Student: At the centre of this site is an arginine with many potential partners, in a loop that also carries a histidine, a lysine, a glutamine and a tryptophan. The target is the ASCH domain-containing protein from Desulfovibrio: MHEKPLFIPLRTRHFADFEAGTKTVEYRQHKRQWNLRNVRVGRRATLSLGYNGGKRLYGVVTSADVRHSSTLPEYDRAAVLECYGGDVELICIGIRLEGNGNGR
The starting binder is an antibody Fv, a heavy and a light chain, numbered sequentially along each chain: VH: QVQLQESGAELVRPGASVKLSCKASGYTSTIYYVNWVKQRPGQGLEWIGNIFTYDGDTNYNQKFKDKATLTVDKSSNTAYIQLSSPTSEDSAVYYCTREDDSDEYWGQGTTLTVSA VL: DIQLTQSPALMSASPGEKVTMTCSASSSVYAVYWYQQKPRSSPKPWIYLTSKLDSGVPARFSGSGSGTSYSLTISSMEAEDAATYYCQQQDSTPWTFGGGTKLELK

Here is the predicted structure of the unmutated complex.
Amino acid sequence: MHEKPLFIPLRTRHFADFEAGTKTVEYRQHKRQWNLRNVRVGRRATLSLGYNGGKRLYGVVTSADVRHSSTLPEYDRAAVLECYGGDVELICIGIRLEGNGNGR
Amino acid sequence: QVQLQESGAELVRPGASVKLSCKASGYTSTIYYVNWVKQRPGQGLEWIGNIFTYDGDTNYNQKFKDKATLTVDKSSNTAYIQLSSPTSEDSAVYYCTREDDSDEYWGQGTTLTVSA
Amino acid sequence: DIQLTQSPALMSASPGEKVTMTCSASSSVYAVYWYQQKPRSSPKPWIYLTSKLDSGVPARFSGSGSGTSYSLTISSMEAEDAATYYCQQQDSTPWTFGGGTKLELK
Repeated sequence: MHEKPLFIPLRTRHFADFEAGTKTVEYRQHKRQWNLRNVRVGRRATLSLGYNGGKRLYGVVTSADVRHSSTLPEYDRAAVLECYGGDVELICIGIRLEGNGNGR
Repeated sequence: QVQLQESGAELVRPGASVKLSCKASGYTSTIYYVNWVKQRPGQGLEWIGNIFTYDGDTNYNQKFKDKATLTVDKSSNTAYIQLSSPTSEDSAVYYCTREDDSDEYWGQGTTLTVSA
Repeated sequence: DIQLTQSPALMSASPGEKVTMTCSASSSVYAVYWYQQKPRSSPKPWIYLTSKLDSGVPARFSGSGSGTSYSLTISSMEAEDAATYYCQQQDSTPWTFGGGTKLELK
């Protein structure tokens, strides 16, 4: 059975930052499907603008590790605190985008 | 408050195709896959397969590949399982499940009885 | 397919007793997931990623294990803990469940 791409839905700002190349790491709470078994270096990734159908970017996972949000730079930590209401354990997902959708 | 509402209990004759539904409600912007799980009396839980609600992509347990067909209707946020040529071995409770980034949700289950 | 074997199939415990049940995998898995099911109810997520408690699960529950050997422990049995517990692997398709451990209040 083929391994399906990792599906990563993003808010508009974060999607745009990946598209522009100014964002290369996505953070998710270390829970459920967001674990190092599923998030593996070399796995294909599909970045989606929202959850309900939108523009997509295609890439590959280049790094994966678990960090506590208190160890992040202040800018990143502030975003986590806003999103989750406190510090949490995160999976940090490095992603390199592939061409205009021909990547596998 | 995501909720999964499954269709009501079904009593069917052998061979009469049946289609069960699972409607999601609440804030579902993080929906990823809908899974279907079978539980027969005196038997454990069996994963049937799943379907990605965005594009309809499916993964099947090979045991159920010729028995079950999974579909979704995005406009009504409803997933379906169709069981072909039911036999008494298909009598069971069928659960739909979903995961988002943090939580896992289970429907209440649909009891299917295939009359002997 | 990865087969999960739960032991014992049936057990009883008095209030206050320590309860341990096991889940053995036919090949190494990354983690197991535990579900609690009471009569006439759907299974409820209970422990994820082997050892992490789902929301609302009492602290007397714990999970441990690695490779092929996993366990769920209740440090002190409460009446409300009487249920059937299932383990599951999501390491390879088909995803599979154990046969369950029915825990009864004695």
What does the antibody set against that arginine?

Tutor: It is the target's Arg32, and in the starting model heavy-chain Glu104 and light-chain Asp54 both form salt bridges with it. Other acids face the target's Lys4, Arg28 and Arg37, while aromatic residues cover the surfaces between. Keep in mind that every structure and every change in binding we discuss is a model's prediction; nobody has observed them in an experiment.

Student: Take three replacements together. Glycine replaces heavy-chain Tyr32, which packs on the target's Phe7 and hydrogen-bonds to its backbone. Histidine replaces heavy-chain Tyr54, which packs on Gly53 and Arg56. Aspartate replaces light-chain Tyr30, which packs on Asn35, Leu36 and Arg37. Would the complex be more or less stable?

Tutor: Much less stable, by prediction, so the parent stays as it was. The model finds no placement it trusts, so there are no new contacts to read. A likely reason is the loss of aromatic surface at all three positions, though the trio can't be separated.

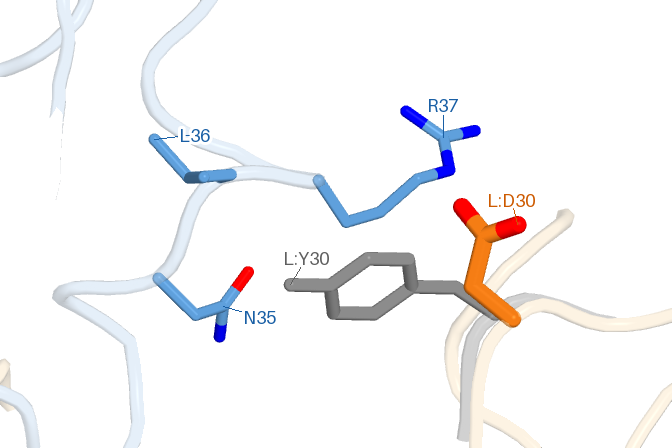
Aspartate in place of light-chain Tyr30 (old side chain gray, new one orange), laid onto the earlier design's pose, with the target's Asn35, Leu36 and Arg37 in blue. These views use one predicted model apiece and draw its polar contacts as dashes; the description keeps to bonds found in a majority of the models.

Student: Now phenylalanine in place of heavy-chain Ser29, which packs on the target's Tyr51; tryptophan in place of heavy-chain Tyr54, on Gly53 and Arg56; and aspartate in place of light-chain Gln90, which has no steady contact. Weaker or stronger?

Tutor: Stronger, the model predicts, and all three carry forward into a new parent. Phe29 packs on the target's Arg11 and Tyr51, and Trp54 reaches Phe7, Tyr51, Asn52 and Arg56. Light-chain Asp90 forms salt bridges with Arg32 and Arg37. Added aromatic surface and a negative charge beside two arginines plausibly help, but the shares are unknown. Light-chain Asp54 loses its salt bridge with Arg32, while heavy-chain Glu99 gains one.

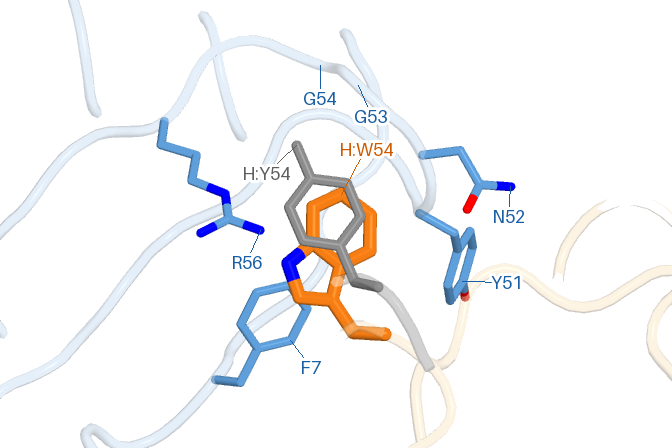
Tryptophan in place of heavy-chain Tyr54, with the target's Phe7, Tyr51, Asn52, Gly53, Gly54 and Arg56.

Student: Heavy-chain Asp57 has a salt bridge with the target's Lys4, and the backbone of heavy-chain Ser102 hydrogen-bonds to Lys31. Do arginine in place of Asp57 and proline in place of Ser102 improve binding, or are they a liability?

Tutor: Together they're a severe liability in the prediction, and the parent is kept. Again the model offers no reliable pose. Arginine would set a positive charge near the positive Lys4, which may be part of the trouble, but the proline could matter as much.

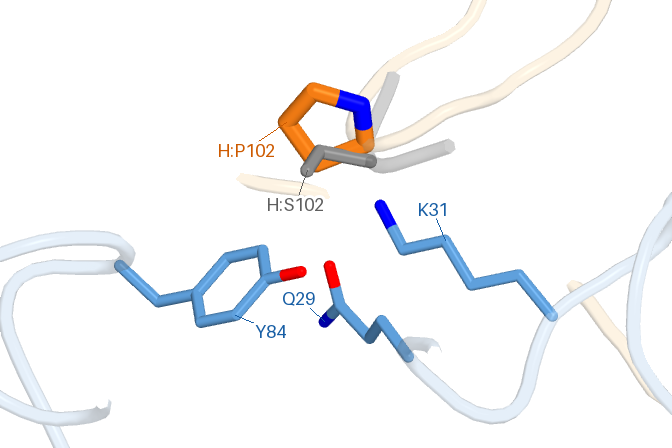
Proline in place of heavy-chain Ser102, with the target's Gln29, Lys31 and Tyr84.

Student: Light-chain Tyr33 packs on the target's Arg32. Does the design with glutamate in place of Tyr33 outperform the parent?

Tutor: No, it is predicted to underperform badly, and the parent stands. Glu33 does gain a salt bridge with Arg32 and still packs on it, but light-chain Trp95 no longer does. This was the only replacement, so the loss belongs to it. It seems the new charge doesn't make up for the lost aromatic ring.

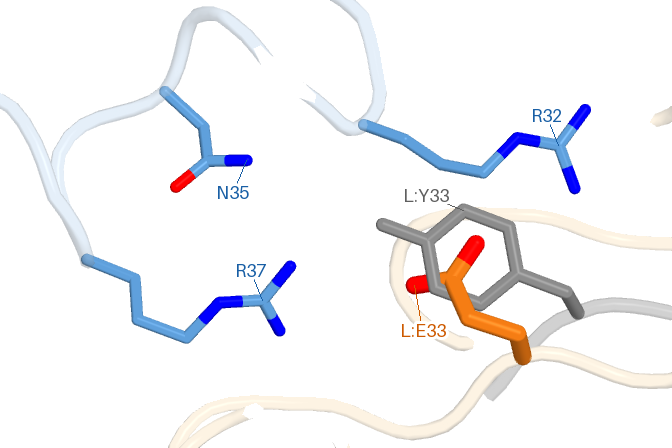
Glutamate in place of light-chain Tyr33, with the target's Arg32, Asn35 and Arg37.

Student: Then keep a ring there: tryptophan in place of the same Tyr33, which packs on Arg32. Would it bind better or worse than the parent?

Tutor: Worse, according to the model, though not as drastically as with glutamate. The parent is unchanged. Trp33 still packs on Arg32, so the listed contacts don't explain the drop; the larger side chain may simply fit less well.

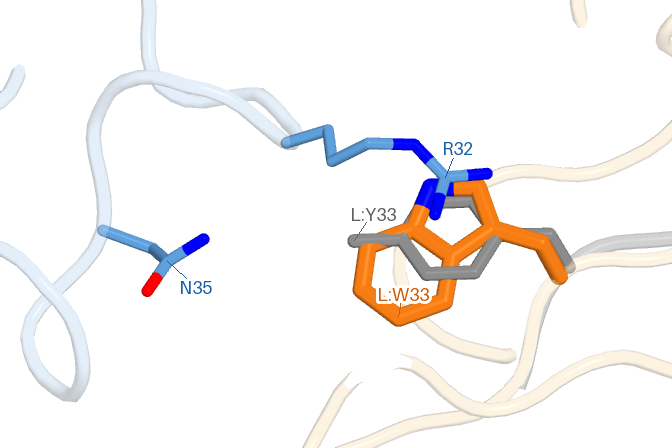
Tryptophan in place of light-chain Tyr33, with the target's Arg32 and Asn35.

Student: And methionine in place of Tyr33, giving up the ring that packs on Arg32 but staying uncharged? More or less stable?

Tutor: Far less stable, by prediction, and the parent remains. No trustworthy pose emerges. Glutamate and methionine both remove the ring and both cost more than tryptophan, which suggests that an aromatic side chain matters here.

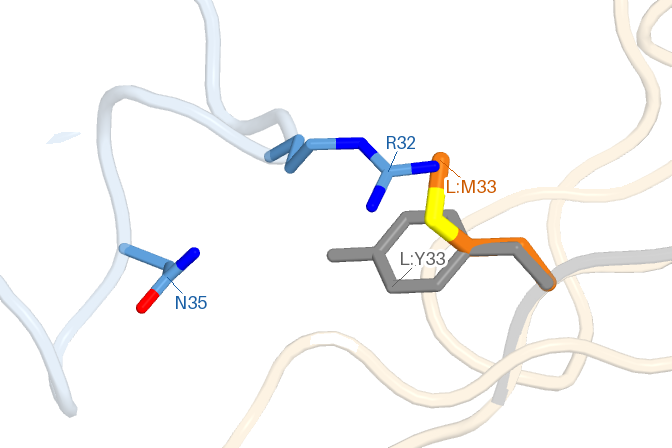
Methionine in place of light-chain Tyr33, laid onto the earlier design's pose, with the target's Arg32 and Asn35.

Student: Light-chain Pro94 has no steady contact with the target. With serine in its place, is the binder weaker or stronger?

Tutor: Stronger, in the model's estimate, and Ser94 joins the parent. It has no steady contact either, so the interface doesn't explain the gain. An effect on the shape of the loop is possible, but the contacts can't show it.

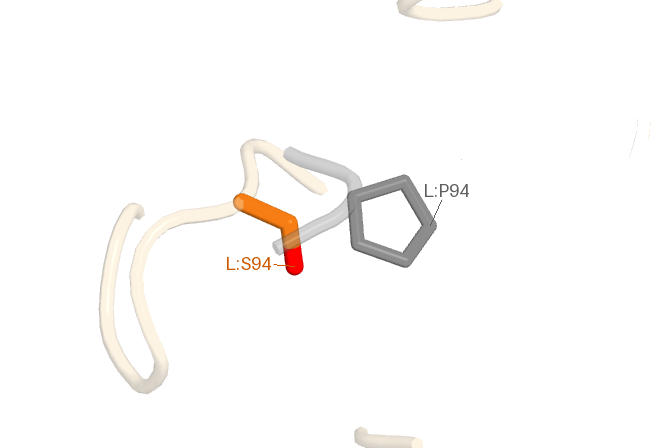
Serine in place of light-chain Pro94, with no target residue close enough to be drawn.

Student: Two more: alanine in place of heavy-chain Ser102, which hydrogen-bonds to the target's Gln29 and, through its backbone, to Lys31; and phenylalanine in place of light-chain Leu49, which packs on His30 and Lys31. An improvement or a liability?

Tutor: A heavy liability, the model predicts, so neither is kept. Phe49 holds its old contacts and adds Asn35. Ala102 keeps the backbone hydrogen bond but loses the one to Gln29, as expected without a hydroxyl. That loss may contribute, but it looks small beside the size of the drop.

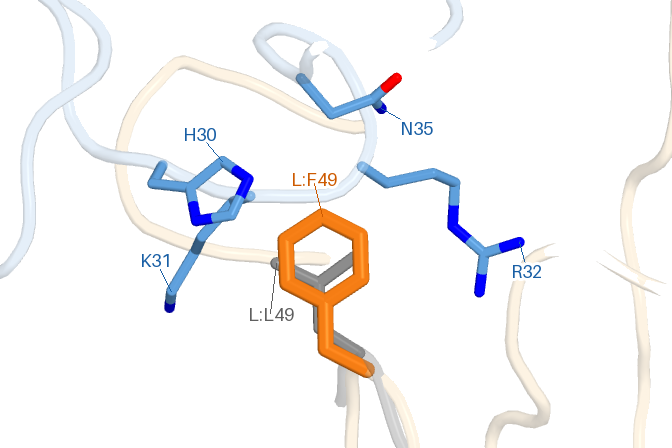
Phenylalanine in place of light-chain Leu49, with the target's His30, Lys31, Arg32 and Asn35.

Student: Heavy-chain Glu99 packs on Arg32 and forms a salt bridge with it, while light-chain Tyr48 packs on Lys31. Does the design with aspartate in place of Glu99 and tryptophan in place of Tyr48 outperform the parent?

Tutor: No, it's predicted to underperform, and the parent holds. Yet Asp99 keeps the salt bridge and Trp48 still packs on Lys31. The contacts leave the loss unexplained, and we can't tell which replacement causes it.

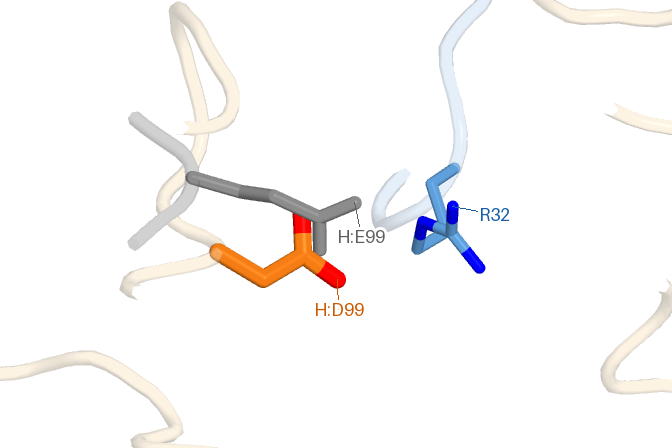
Aspartate in place of heavy-chain Glu99, with the target's Arg32.

Student: Light-chain Tyr30 packs on the target's Asn35 and Arg37 and hydrogen-bonds to the backbone of Leu36. Is phenylalanine in its place better or worse than the parent?

Tutor: Neither; the prediction is about the same, and the parent keeps its tyrosine. Phe30 loses the hydrogen bond but packs on Leu36 as well as Asn35 and Arg37. The ring appears to count for more than the hydroxyl.

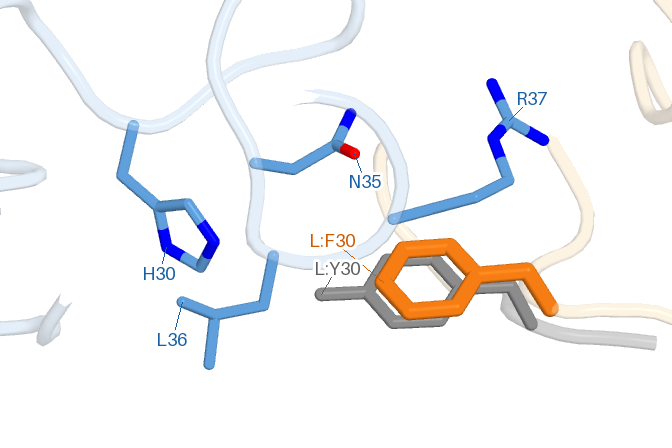
Phenylalanine in place of light-chain Tyr30, with the target's His30, Asn35, Leu36 and Arg37.

Student: Try glutamate in place of heavy-chain Asp57, which packs on Lys4 and forms a salt bridge with it, plus glutamine in place of heavy-chain Asp100, which only grazes Gln33. More or less stable?

Tutor: About equally stable, by prediction, so the parent isn't replaced. Glu57 keeps both contacts with Lys4, and Gln100 has no steady contact. Preserving the negative charge opposite Lys4 probably explains why so little changes.

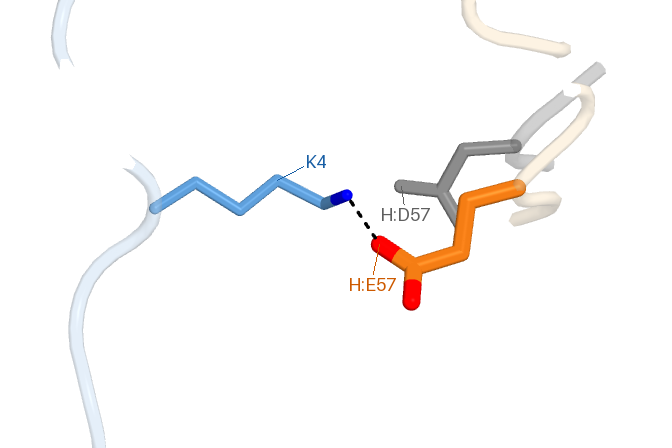
Glutamate in place of heavy-chain Asp57, with the target's Lys4.

Student: Tryptophan again replaces light-chain Tyr48, which packs on Lys31, now with glutamine in place of light-chain Asp90, which has salt bridges with Arg32 and Arg37. Weaker or stronger?

Tutor: Much weaker, the model expects, and the parent stays. It gives no dependable pose. Glutamine has no charge to offer the two arginines, a plausible part of the loss, though Trp48 is present too.

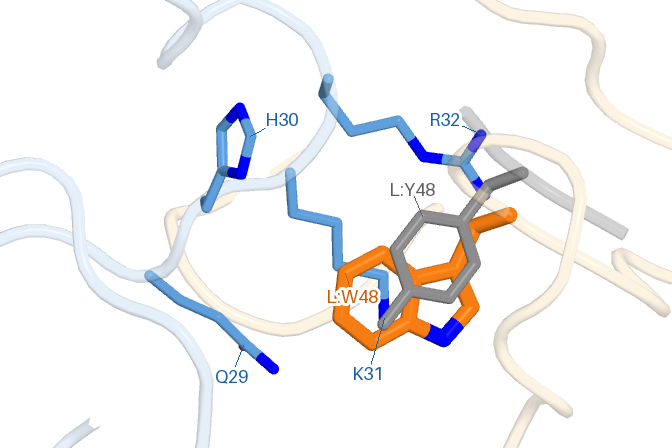
Tryptophan in place of light-chain Tyr48, with the target's Gln29, His30, Lys31 and Arg32.

Student: Consider arginine in place of heavy-chain Thr53, which has no steady contact, and glutamate in place of light-chain Gln88, which hydrogen-bonds to Arg32. Do they improve binding, or are they a liability?

Tutor: They improve it, by prediction, and both enter the parent. Glu88 now forms a salt bridge with Arg32, while Arg53 only brushes Tyr51 and Asn52. The new charge pairing is the likelier source of the gain, but the two weren't tested apart.

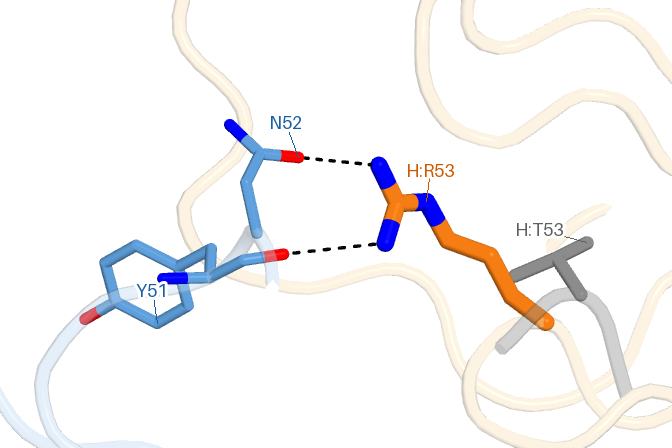
Arginine in place of heavy-chain Thr53, with the target's Tyr51 and Asn52.

Student: Three at once: serine in place of heavy-chain Phe29, on Arg11 and Tyr51; serine in place of heavy-chain Tyr32, which packs on Pro9, Gln33 and Trp34 and hydrogen-bonds to Arg28; and threonine in place of light-chain Asp90, with its salt bridges to Arg32 and Arg37. Does this design outperform the parent?

Tutor: No, it falls far short in the prediction, and the parent is retained. Ser29 has only a backbone hydrogen bond to Tyr51, Ser32 grazes Gln33, and Thr90 hydrogen-bonds to Arg32. Two rings and a charge are gone, which fits a large loss without dividing it.

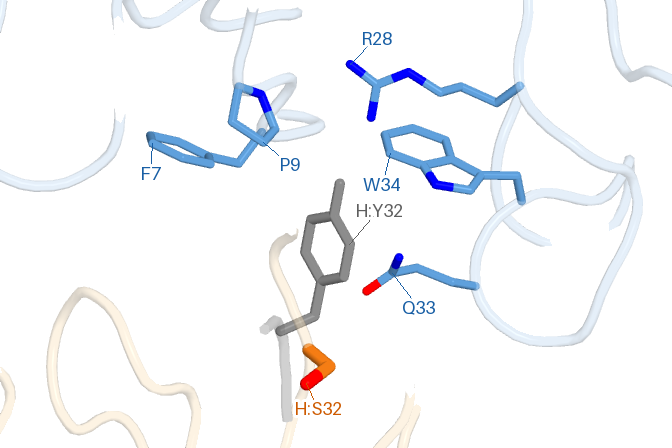
Serine in place of heavy-chain Tyr32, with the target's Phe7, Pro9, Arg28, Gln33 and Trp34.

Student: What about tyrosine in place of heavy-chain Trp54, which packs on Phe7, Pro9 and Tyr51; asparagine in place of light-chain Lys52, which has a salt bridge with Glu89; and tyrosine in place of light-chain Asp90, paired with Arg32 and Arg37? Better or worse than the parent?

Tutor: Far worse, the model predicts, and none is adopted. Tyr54 loses Pro9 but touches Arg56, Asn52 has no steady contact, and Tyr90 packs on Arg32 without a salt bridge. Lost charge pairs at two positions probably contribute, in unknown proportion.

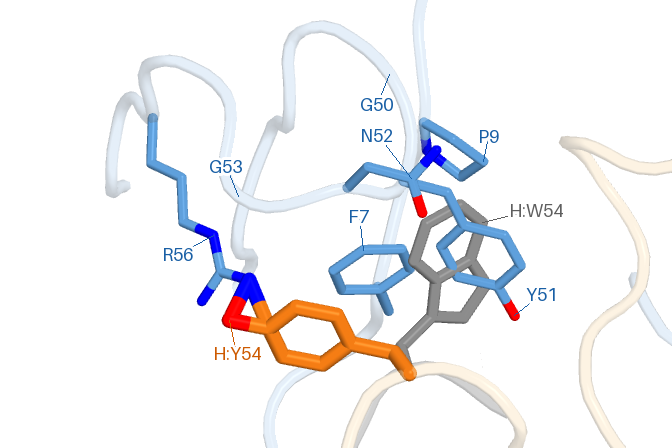
Tyrosine in place of heavy-chain Trp54, with the target's Phe7, Pro9, Gly50, Tyr51, Asn52, Gly53 and Arg56.

Student: So which design is the overall best?

Tutor: The parent with heavy-chain Phe29, Arg53 and Trp54 and light-chain Glu88, Asp90 and Ser94, predicted to bind far better than the start: VH: QVQLQESGAELVRPGASVKLSCKASGYTFTIYYVNWVKQRPGQGLEWIGNIFRWDGDTNYNQKFKDKATLTVDKSSNTAYIQLSSPTSEDSAVYYCTREDDSDEYWGQGTTLTVSA VL: DIQLTQSPALMSASPGEKVTMTCSASSSVYAVYWYQQKPRSSPKPWIYLTSKLDSGVPARFSGSGSGTSYSLTISSMEAEDAATYYCEQDDSTSWTFGGGTKLELK

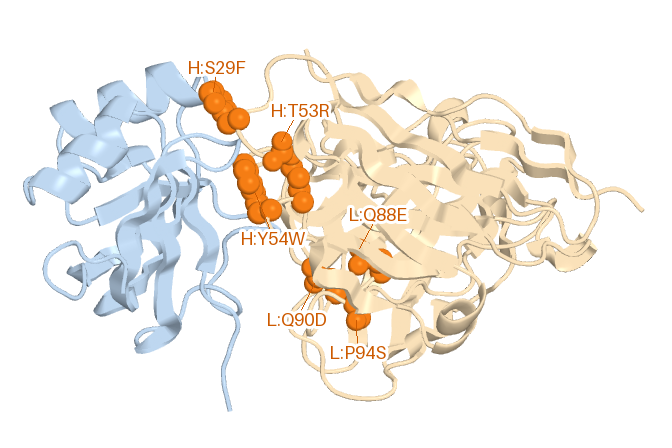
The whole final complex, with the target pale blue, the binder pale orange, and the side chains that differ from the start as orange spheres.

Student: What does this target want from a binder?

Tutor: The predictions favor acids against its positive patch: light-chain Asp90 and Glu88 and heavy-chain Glu99 and Glu104 near Arg32, heavy-chain Asp101 at Arg28, and aspartate or glutamate at heavy-chain 57 for Lys4. Light-chain Lys52 suits the acidic Glu89. Every uncharged replacement of Asp90 came with a large predicted loss, though always in company.

They also favor rings: heavy-chain Phe29, Tyr32 and Trp54 over Phe7, Pro9 and Tyr51, and tyrosine or phenylalanine at light-chain 30. Light-chain Tyr33 is the clearest case, since glutamate, tryptophan and methionine each lose on their own. Ser94 helps alone, for reasons the contacts don't show.

Avoid a positive charge facing Lys4, and don't assume that a new salt bridge can pay for a lost ring. Be wary of changing heavy-chain Ser102 or light-chain Tyr48: their replacements appear only in losing combinations, so the blame there remains unsettled.